The starting design is a 124-residue nanobody (VHH) set against a helical surface of its target, the crAss001_48 related protein from Elizabethkingia.

Target sequence: MKKDNLQPHQQRVVEEHKELKERHSKLWDFIMENPIYLTLPDEEKADLKIQLDAMATYVDVLERRINRF

Starting nanobody: QVQLVESVGGLVQPGDSLRLSCAASGPTSSKQIMAWFRQVPGKEREFVSHILTPRRINYADSVEGRFTISRDSAKRTVYLQMNTLAPEDTAAYYCAAVRRFSDGLRRPETYSSWGQGTLVTVSS

Predicted starting complex, target first:
Amino acid sequence: MKKDNLQPHQQRVVEEHKELKERHSKLWDFIMENPIYLTLPDEEKADLKIQLDAMATYVDVLERRINRF
Amino acid sequence: QVQLVESVGGLVQPGDSLRLSCAASGPTSSKQIMAWFRQVPGKEREFVSHILTPRRINYADSVEGRFTISRDSAKRTVYLQMNTLAPEDTAAYYCAAVRRFSDGLRRPETYSSWGQGTLVTVSS
């Protein structure tokens, strides 16, 4: 892929992917390793797991789009 | 879609060790929970081990103390070091992966990607 020849909207997708992947990684570490997670209400823990899955899906879709540039 | 490829298994003697590997590949790099399962013909796949993070690892009671799971994130590879093998460890060993955290990670139904399986035979 020739990312150095990207259109402005494609450049925004690349930037969005980088930021989202970073946020996903932080949420992953929080859920898996941070003891504060275990202290949260059950409803919040459930929503954080849903959010993690949604972010992973979004990261994967952005990667597929980028791979076609 | 993560693709998983296990190393070649083998035929070993009781008391021997064997190390399996499972390499992940695919167009996306999303984090995965990695696991090993095993299956004796005619029985259901049984949980062996999984690794969520370097500090969150679980084993089936039958293998704890003898088997060790580890991961090389740079190579996208998970390993299963099997020590003190016994005839009852004879099975097809499968690598599995999933991105969703849940309480059901000891059940094969929670995993979305599977390797082809590799046979480990411990002679009696």
């Amino acid at each position: 892929m020739k990312k150095d020849n990207l259109q402005p909207h494609q450049q925004r997708v690349v930037e969005e992917h980088k930021e989202l992947k970073e946020r996903h990684s932080k949420l992953w570490d929080f859920i898996m390793e941070n003891p504060i997670y275990l202290t949260l209400p059950d409803e919040e823990k459930a929503d954080l797991k849903i959010q993690l899955d949604a972010m992973a899906t979004y990261v994967d879709v952005l990667e597929r789009r980028i791979n076609r540039f | 879609q993560v693709q998983l490829v296990e190393s070649v298994g083998g035929l070993v003697q009781p008391g021997d060790s064997l190390r399996l590997s499972c390499a992940a590949s695919g167009p996306t790099s999303s984090k995965q929970i990695m696991a090993w399962f095993r299956q004796v013909p005619g029985k259901e796949r049984e949980f062996v081990s999984h690794i969520l993070t370097p500090r969150r690892i679980n084993y089936a009671d039958s293998v704890e103390g003898r088997f060790t799971i580890s991961r090389d994130s740079a190579k996208r590879t998970v390993y299963l070091q099997m020590n003190t093998l016994a005839p009852e460890d004879t099975a097809a060993y499968y690598c599995a992966a999933v991105r969703r955290f849940s309480d059901g990670l000891r059940r094969p139904e929670t995993y979305s990607s599977w390797g082809q399986g590799t046979l480990v035979t411990v002679s009696s």

Residues are numbered sequentially along each chain, without an antibody numbering scheme. CDR1 runs past the target's Trp28 and nearby polar residues, CDR2 lies over its Met32 and Glu33, and CDR3 reaches the acidic Asp53 and Asp60. Every structure and binding outcome here is computed rather than measured. Mutations are always in the binder, and each mutant is compared with the template, the best design up to that point.

## Mutant 1: p.Pro27Ile

What is the binding consequence of p.Pro27Ile?

Prediction: None.

In CDR1, Pro27 hydrogen-bonds through its backbone to the target's Asn67, whereas isoleucine rests against the target's Glu63. Elsewhere, binder Phe101 gains a backbone hydrogen bond to target Asp53, and binder Thr53 loses hold of target Glu33. The changes seem to balance, and the template stays.

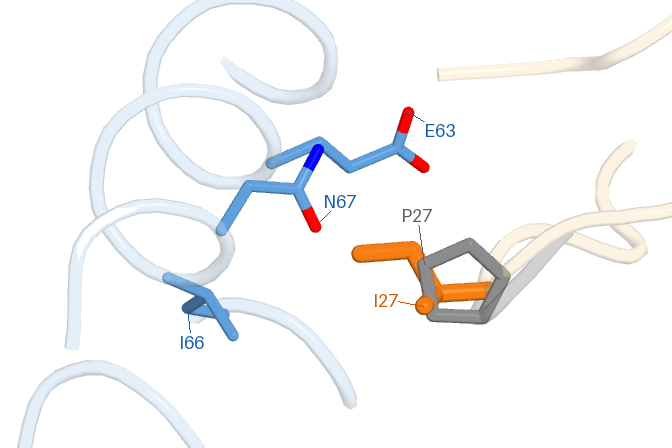
The p.Pro27Ile site near target Glu63, Ile66 and Asn67, with the old binder laid onto the new pose, the old side chain gray, the new one orange and target residues blue. Each close-up shows one of several predicted models, with close polar atoms joined by dashes; the text counts only contacts that most of the models share.

## Mutant 2: p.Ile33Leu

Is p.Ile33Leu better, worse or the same as the template for binding?

Prediction: Worse.

Ile33, in CDR1, leans on the target's Trp28. Leucine is equally large but branches farther from the backbone, and this mutant cannot be placed reliably. Shape may matter more here than hydrophobicity alone.

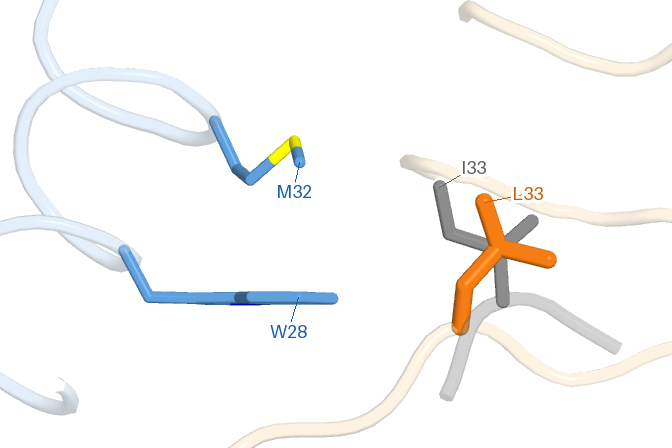
The p.Ile33Leu site beside target Trp28 and Met32.

## Mutant 3: p.Thr28Lys

What does p.Thr28Lys do to target engagement?

Prediction: Probably weaker engagement.

CDR1's Thr28 sits against the target's Asp60 and Glu63. Lysine looks a natural partner for these acids, yet no dependable pose emerges. Perhaps its long chain does not fit where the compact threonine does.

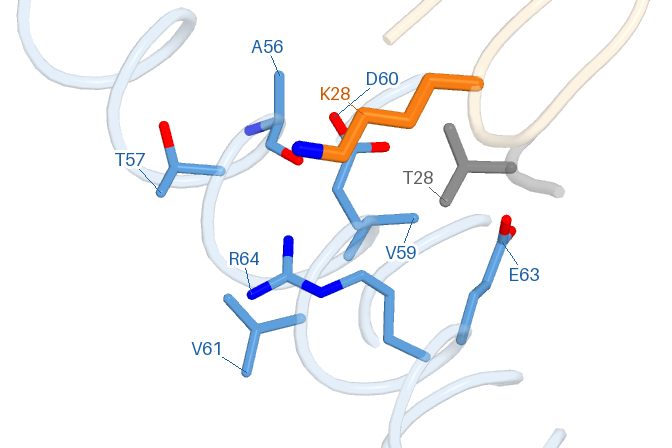
The p.Thr28Lys mutant laid onto the template's pose, near target Asp60, Glu63 and Arg64.

## Mutant 4: p.Phe101Tyr

Is binding preserved, improved or reduced following p.Phe101Tyr?

Prediction: Preserved.

Phe101, in CDR3, touches the target's Ile31, Met32 and Lys49. Tyrosine keeps the contacts with Met32 and Lys49 but gives up Ile31. The added hydroxyl brings no apparent benefit, so phenylalanine stays.

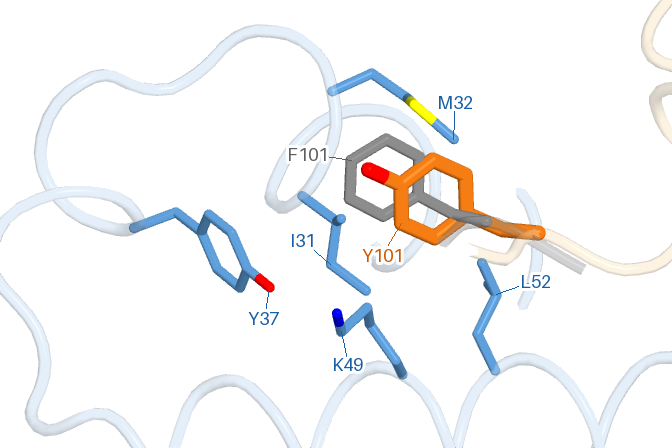
The p.Phe101Tyr site among target Ile31, Met32 and Lys49.

## Mutant 5: p.Arg99Ala

How does p.Arg99Ala affect affinity for the target?

Prediction: Affinity decreases sharply.

From CDR3, Arg99 forms salt bridges with the target's Asp53 and Asp60, lies along Ala56 and Thr57, and hydrogen-bonds to Thr57. Alanine has neither the charge nor the reach for this, which plausibly explains why the mutant finds no convincing pose.

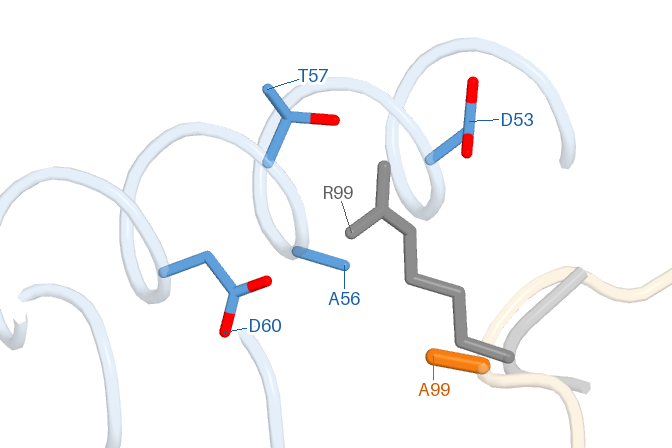
The p.Arg99Ala site facing target Asp53, Ala56, Thr57 and Asp60.

## Mutant 6: p.Ile33Met

What verdict describes the effect of p.Ile33Met on binding?

Prediction: Decline.

Flexible, unbranched methionine replaces the isoleucine touching the target's Trp28, and the pose becomes uncertain. Like leucine, it lacks a branch at the beta carbon, a feature this position may need.

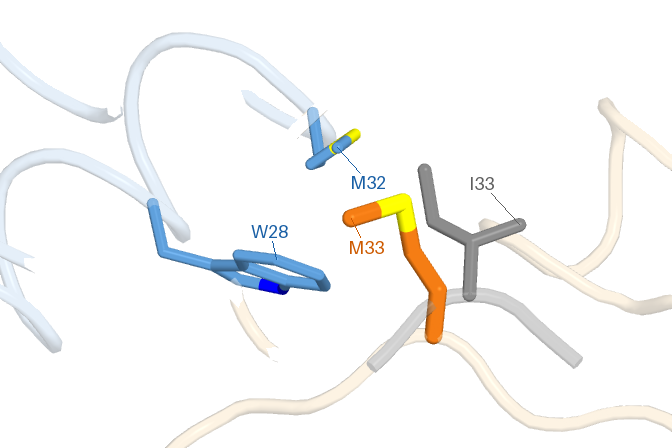
The p.Ile33Met site beside target Trp28 and Met32.

## Mutant 7: p.Arg99Thr

Does p.Arg99Thr bind better than the template, worse or the same?

Prediction: Worse.

Threonine can form hydrogen bonds, but it is short and neutral, so it cannot replace arginine's salt bridges to the target's Asp53 and Asp60. The model yields no trustworthy pose, suggesting that polarity alone is insufficient.

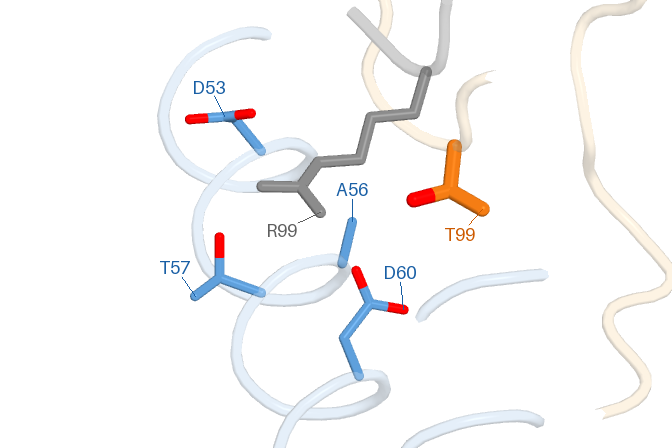
The p.Arg99Thr site facing target Asp53, Ala56, Thr57 and Asp60.

## Mutant 8: p.Gln32Met and p.Ile33Val

What happens to engagement with p.Gln32Met and p.Ile33Val together?

Prediction: Probably no change in engagement.

Binder residue 32 only grazes the target's Trp28, as glutamine or methionine, while valine keeps isoleucine's contact with that ring. Binder Pro27 gains contact with target Glu63, and Arg99 with target His24 and Val59, but hydrogen bonds to target Lys21 and Glu33 disappear. The pair is not carried forward.

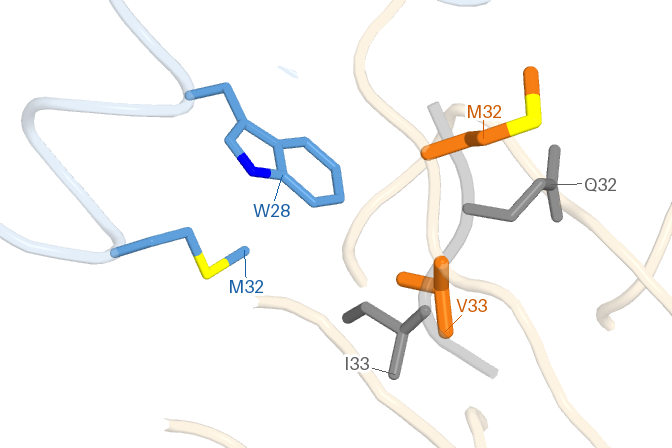
The p.Gln32Met and p.Ile33Val sites near target Trp28 and Met32.

## Mutant 9: p.Ile33Val

Does p.Ile33Val alone preserve, improve or reduce binding?

Prediction: Improved.

Valine keeps the beta branch and the contact with target Trp28 while being one carbon smaller, which may let the loops settle differently. Binder Arg99 now touches target His24 and makes a backbone hydrogen bond with it. A backbone bond from binder Thr28 to target Lys21 replaces the bond from Ser29, and binder Thr53 lets go of target Glu33.

This mutant becomes the template. By comparison, p.Gln32Met appears to have cancelled the benefit in the previous one.

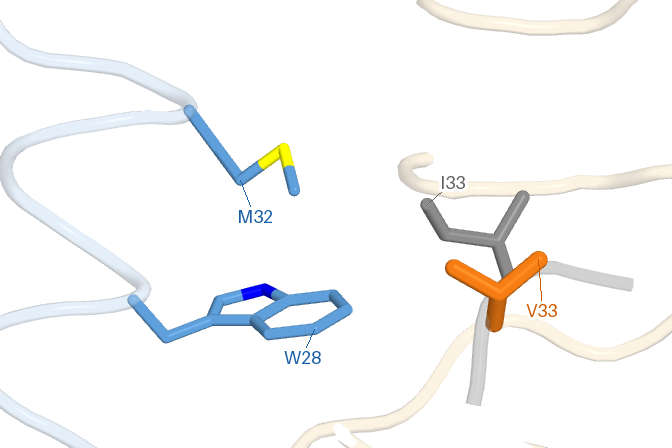
The p.Ile33Val site beside target Trp28 and Met32.

## Mutant 10: p.Arg100Lys and p.Ser102Asn

What is the effect of p.Arg100Lys with p.Ser102Asn on affinity?

Prediction: Affinity increases.

Lysine still lies against the target's Asp53 but loses arginine's salt bridge to it. Ser102 has no consistent target contact, whereas the longer asparagine touches Asp53 and hydrogen-bonds to it, as the backbone of binder Phe101 now does too. Hydrogen bonds from this stretch of CDR3 may suit the carboxylate better than the old salt bridge, though neither mutation can be credited separately. Both enter the template.

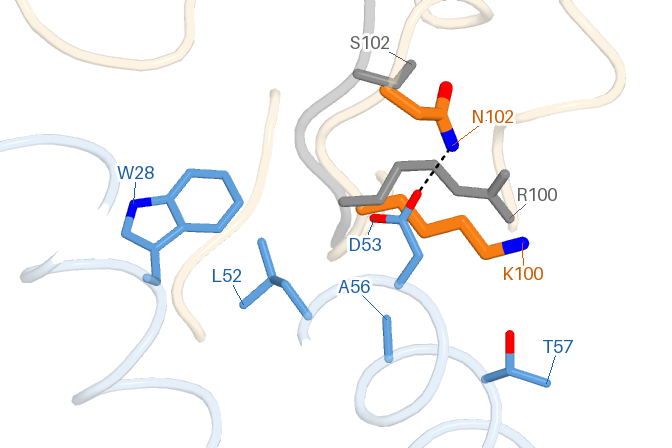
The p.Arg100Lys and p.Ser102Asn sites near target Leu52, Asp53 and Ala56.

## Mutant 11: p.Arg99Leu

In brief, what does p.Arg99Leu mean for binding?

Prediction: A steep decline.

In the current template, Arg99 lies along the target's His24, Ala56 and Val59, keeps its backbone bond to His24, and forms salt bridges with Asp60 and Glu63. Leucine offers hydrophobic bulk but nothing for the acids, a likely reason that no reliable pose is found.

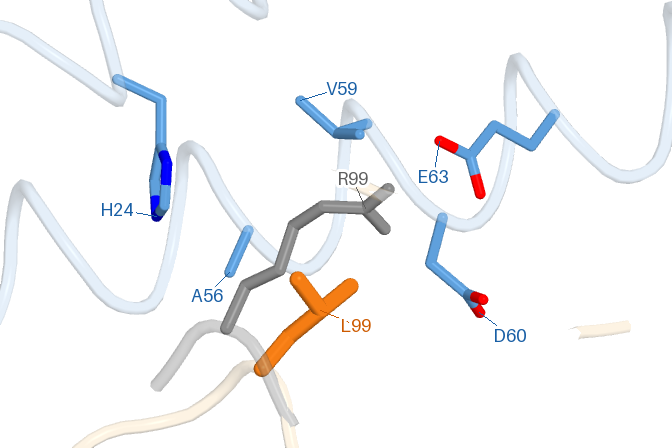
The p.Arg99Leu site among target His24, Ala56, Val59, Asp60 and Glu63.

## Mutant 12: p.Arg99Asn

Is p.Arg99Asn better, worse or the same for binding?

Prediction: Much worse.

Asparagine retains the backbone bond to target His24 and the contacts with His24 and Ala56, and binder Lys100 now touches Ala56 too. Missing are the Val59 contact and the salt bridges to Asp60 and Glu63. Together with alanine, threonine and leucine, this points to a need for length and positive charge.

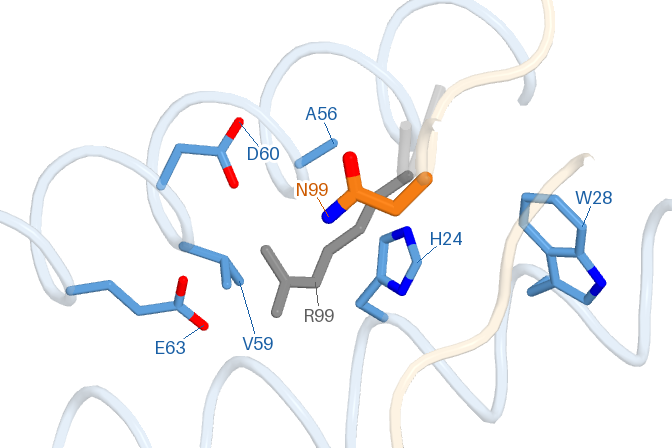
The p.Arg99Asn site among target His24, Ala56, Val59, Asp60 and Glu63.

## Mutant 13: p.Val33Leu

How does engagement respond to p.Val33Leu?

Prediction: Probably much weaker engagement.

Valine sits against the target's Trp28, and with leucine the binder again cannot be placed with confidence. Leucine has now fared poorly in two backgrounds, supporting a preference for compact, beta-branched side chains here.

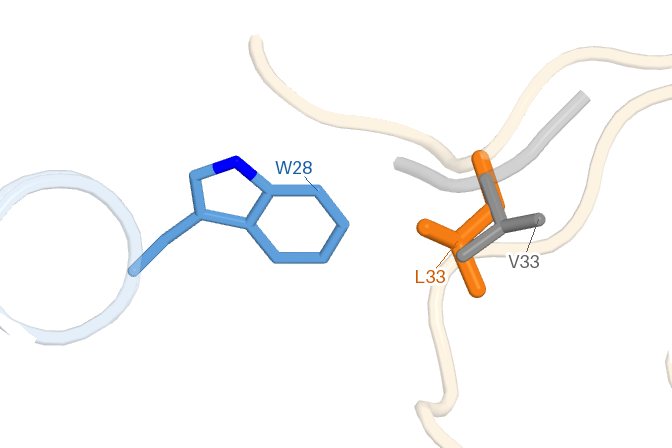
The p.Val33Leu site beside target Trp28.

## Mutant 14: p.Leu52Ile

Is binding preserved, improved or reduced by p.Leu52Ile?

Prediction: Greatly reduced.

In CDR2, Leu52 touches the target's Met32, and so does isoleucine. The contacts therefore do not explain the drop. One possibility is that a branch close to the backbone is awkward at this position.

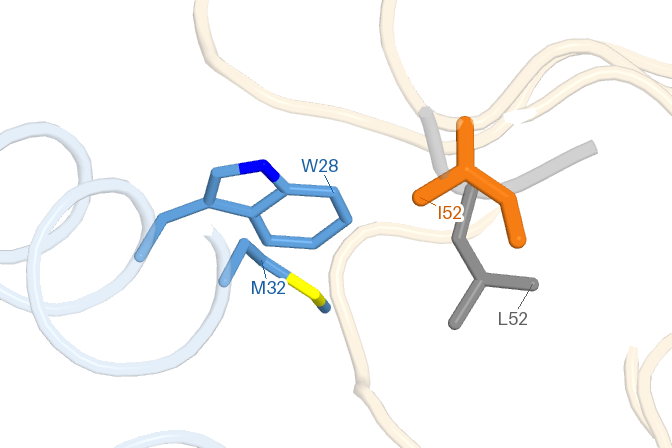
The p.Leu52Ile site near target Trp28 and Met32.

## Mutant 15: p.Leu52Ala

What does p.Leu52Ala do to affinity?

Prediction: Affinity increases.

Although smaller, alanine keeps the contact with target Met32 and adds one with Trp28. Binder Arg56 gains a hydrogen bond to the backbone of target Ile31, while Phe101 loses touch with that residue. Removing bulk seems to let CDR2 sit closer to the helix. This mutant becomes the template.

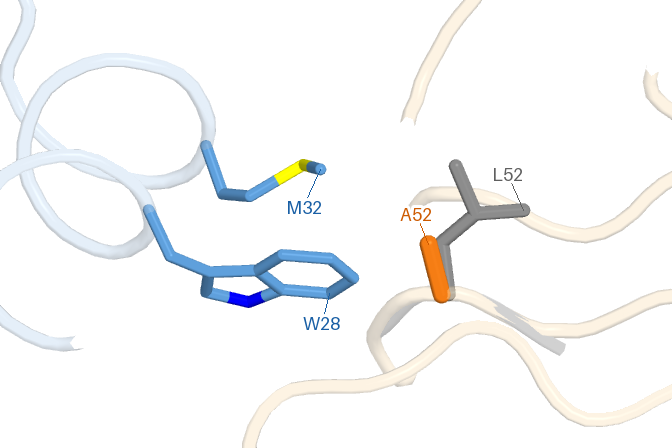
The p.Leu52Ala site near target Trp28 and Met32.

## Mutant 16: p.Ala52Leu and p.Arg56His

What follows for binding from p.Ala52Leu with p.Arg56His?

Prediction: A large decline.

Both CDR2 positions still touch the target's Met32, but leucine loses Trp28 and histidine loses the bond to the Ile31 backbone. Binder Val33 also leaves Trp28, and Arg99 loses its bond to target His24. New CDR3 contacts with target Lys49, Leu52 and Asp53 do not compensate. Restoring leucine undoes the previous mutation, so histidine's own share is unclear.

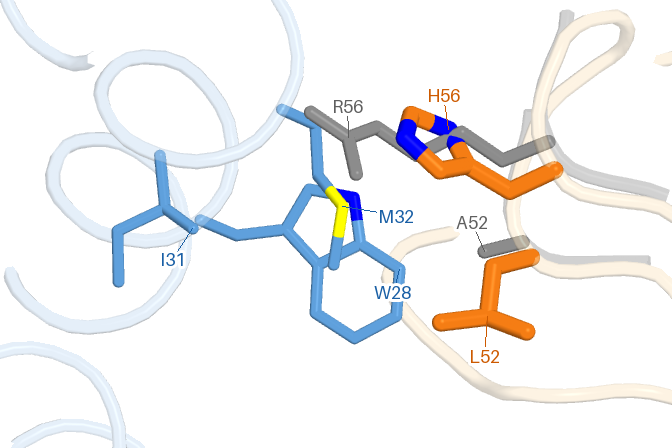
The p.Ala52Leu and p.Arg56His sites near target Trp28, Ile31 and Met32.

## Mutant 17: p.Lys31His and p.Lys100Leu

With p.Lys31His and p.Lys100Leu, is binding better, worse or the same?

Prediction: Much worse.

CDR1's Lys31 lies against the target's Ser25 and Trp28 and forms a salt bridge with Asp29. Histidine loses that bridge, while adding contact with His24 and a hydrogen bond to Ser25. Leu100 keeps target Asp53 and adds Lys49.

The pose shifts, giving CDR1 new contacts with target His24, Ala56 and Asp60, but binder Val33 and Ala52 leave Trp28, and Arg56 loses its bond to target Ile31. Removing positive charge near acids may contribute, though neither mutation is tested alone.

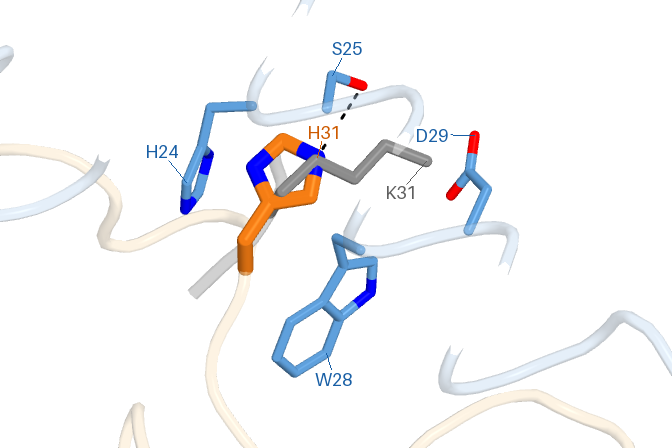
The p.Lys31His site near target His24, Ser25, Trp28 and Asp29.

## Mutant 18: p.Lys100Phe

What is the consequence of p.Lys100Phe for engagement?

Prediction: Probably weaker engagement.

Phenylalanine keeps lysine's contact with the target's Asp53 and adds Ala56, so lost contacts do not explain the result. A nonpolar ring may simply be a poorer neighbour for a carboxylate than a positive side chain is.

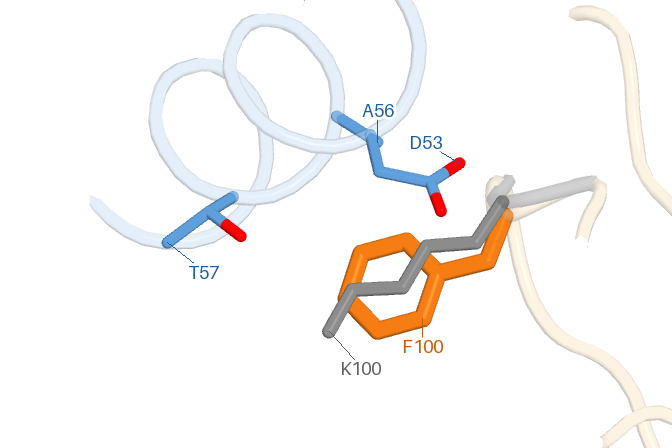
The p.Lys100Phe site near target Asp53, Ala56 and Thr57.

## The final design

The best design overall is mutant 15, carrying p.Ile33Val, p.Leu52Ala, p.Arg100Lys and p.Ser102Asn. It is predicted to bind far better than the starting nanobody, and its interface is modelled with confidence.

Final sequence: QVQLVESVGGLVQPGDSLRLSCAASGPTSSKQVMAWFRQVPGKEREFVSHIATPRRINYADSVEGRFTISRDSAKRTVYLQMNTLAPEDTAAYYCAAVRKFNDGLRRPETYSSWGQGTLVTVSS

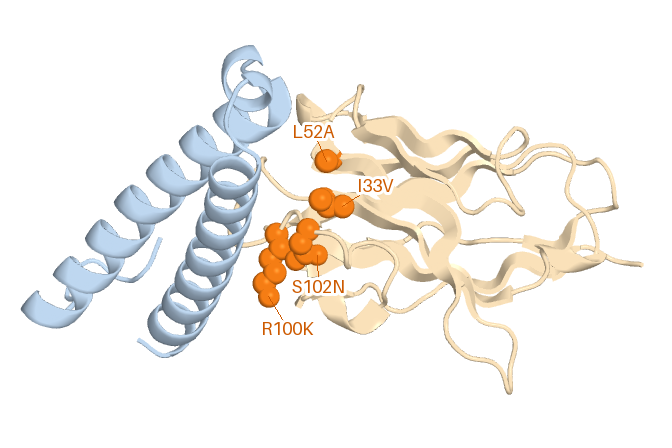
The whole final complex, with the target pale blue, the binder pale orange and side chains that differ from the start as orange spheres.

What, then, does this target want? At its hydrophobic patch, Trp28 and Met32, the predictions favor small side chains: beta-branched valine at binder position 33 and alanine at 52. Binder Thr53, Arg56 and Phe101 also meet Met32, with Arg56 bonding to the target's Ile31 backbone. Tyrosine at 101 appears tolerated.

For the target's acids, the predictions favor positive or hydrogen-bonding partners. Binder Arg99 has the clearest support, reaching Asp60 and Glu63, since every replacement tried is predicted to weaken binding. Lys100 and Asn102, supported as a pair, join the Phe101 backbone around target Asp53. Lys31 pairs with target Asp29, although its importance is not isolated.

The predictions argue against leucine or methionine at binder position 33, leucine or isoleucine at 52, shorter neutral residues at 99, phenylalanine at 100 and lysine at 28. They favor a close fit over added bulk, and positive charge only where it has room to reach its partner.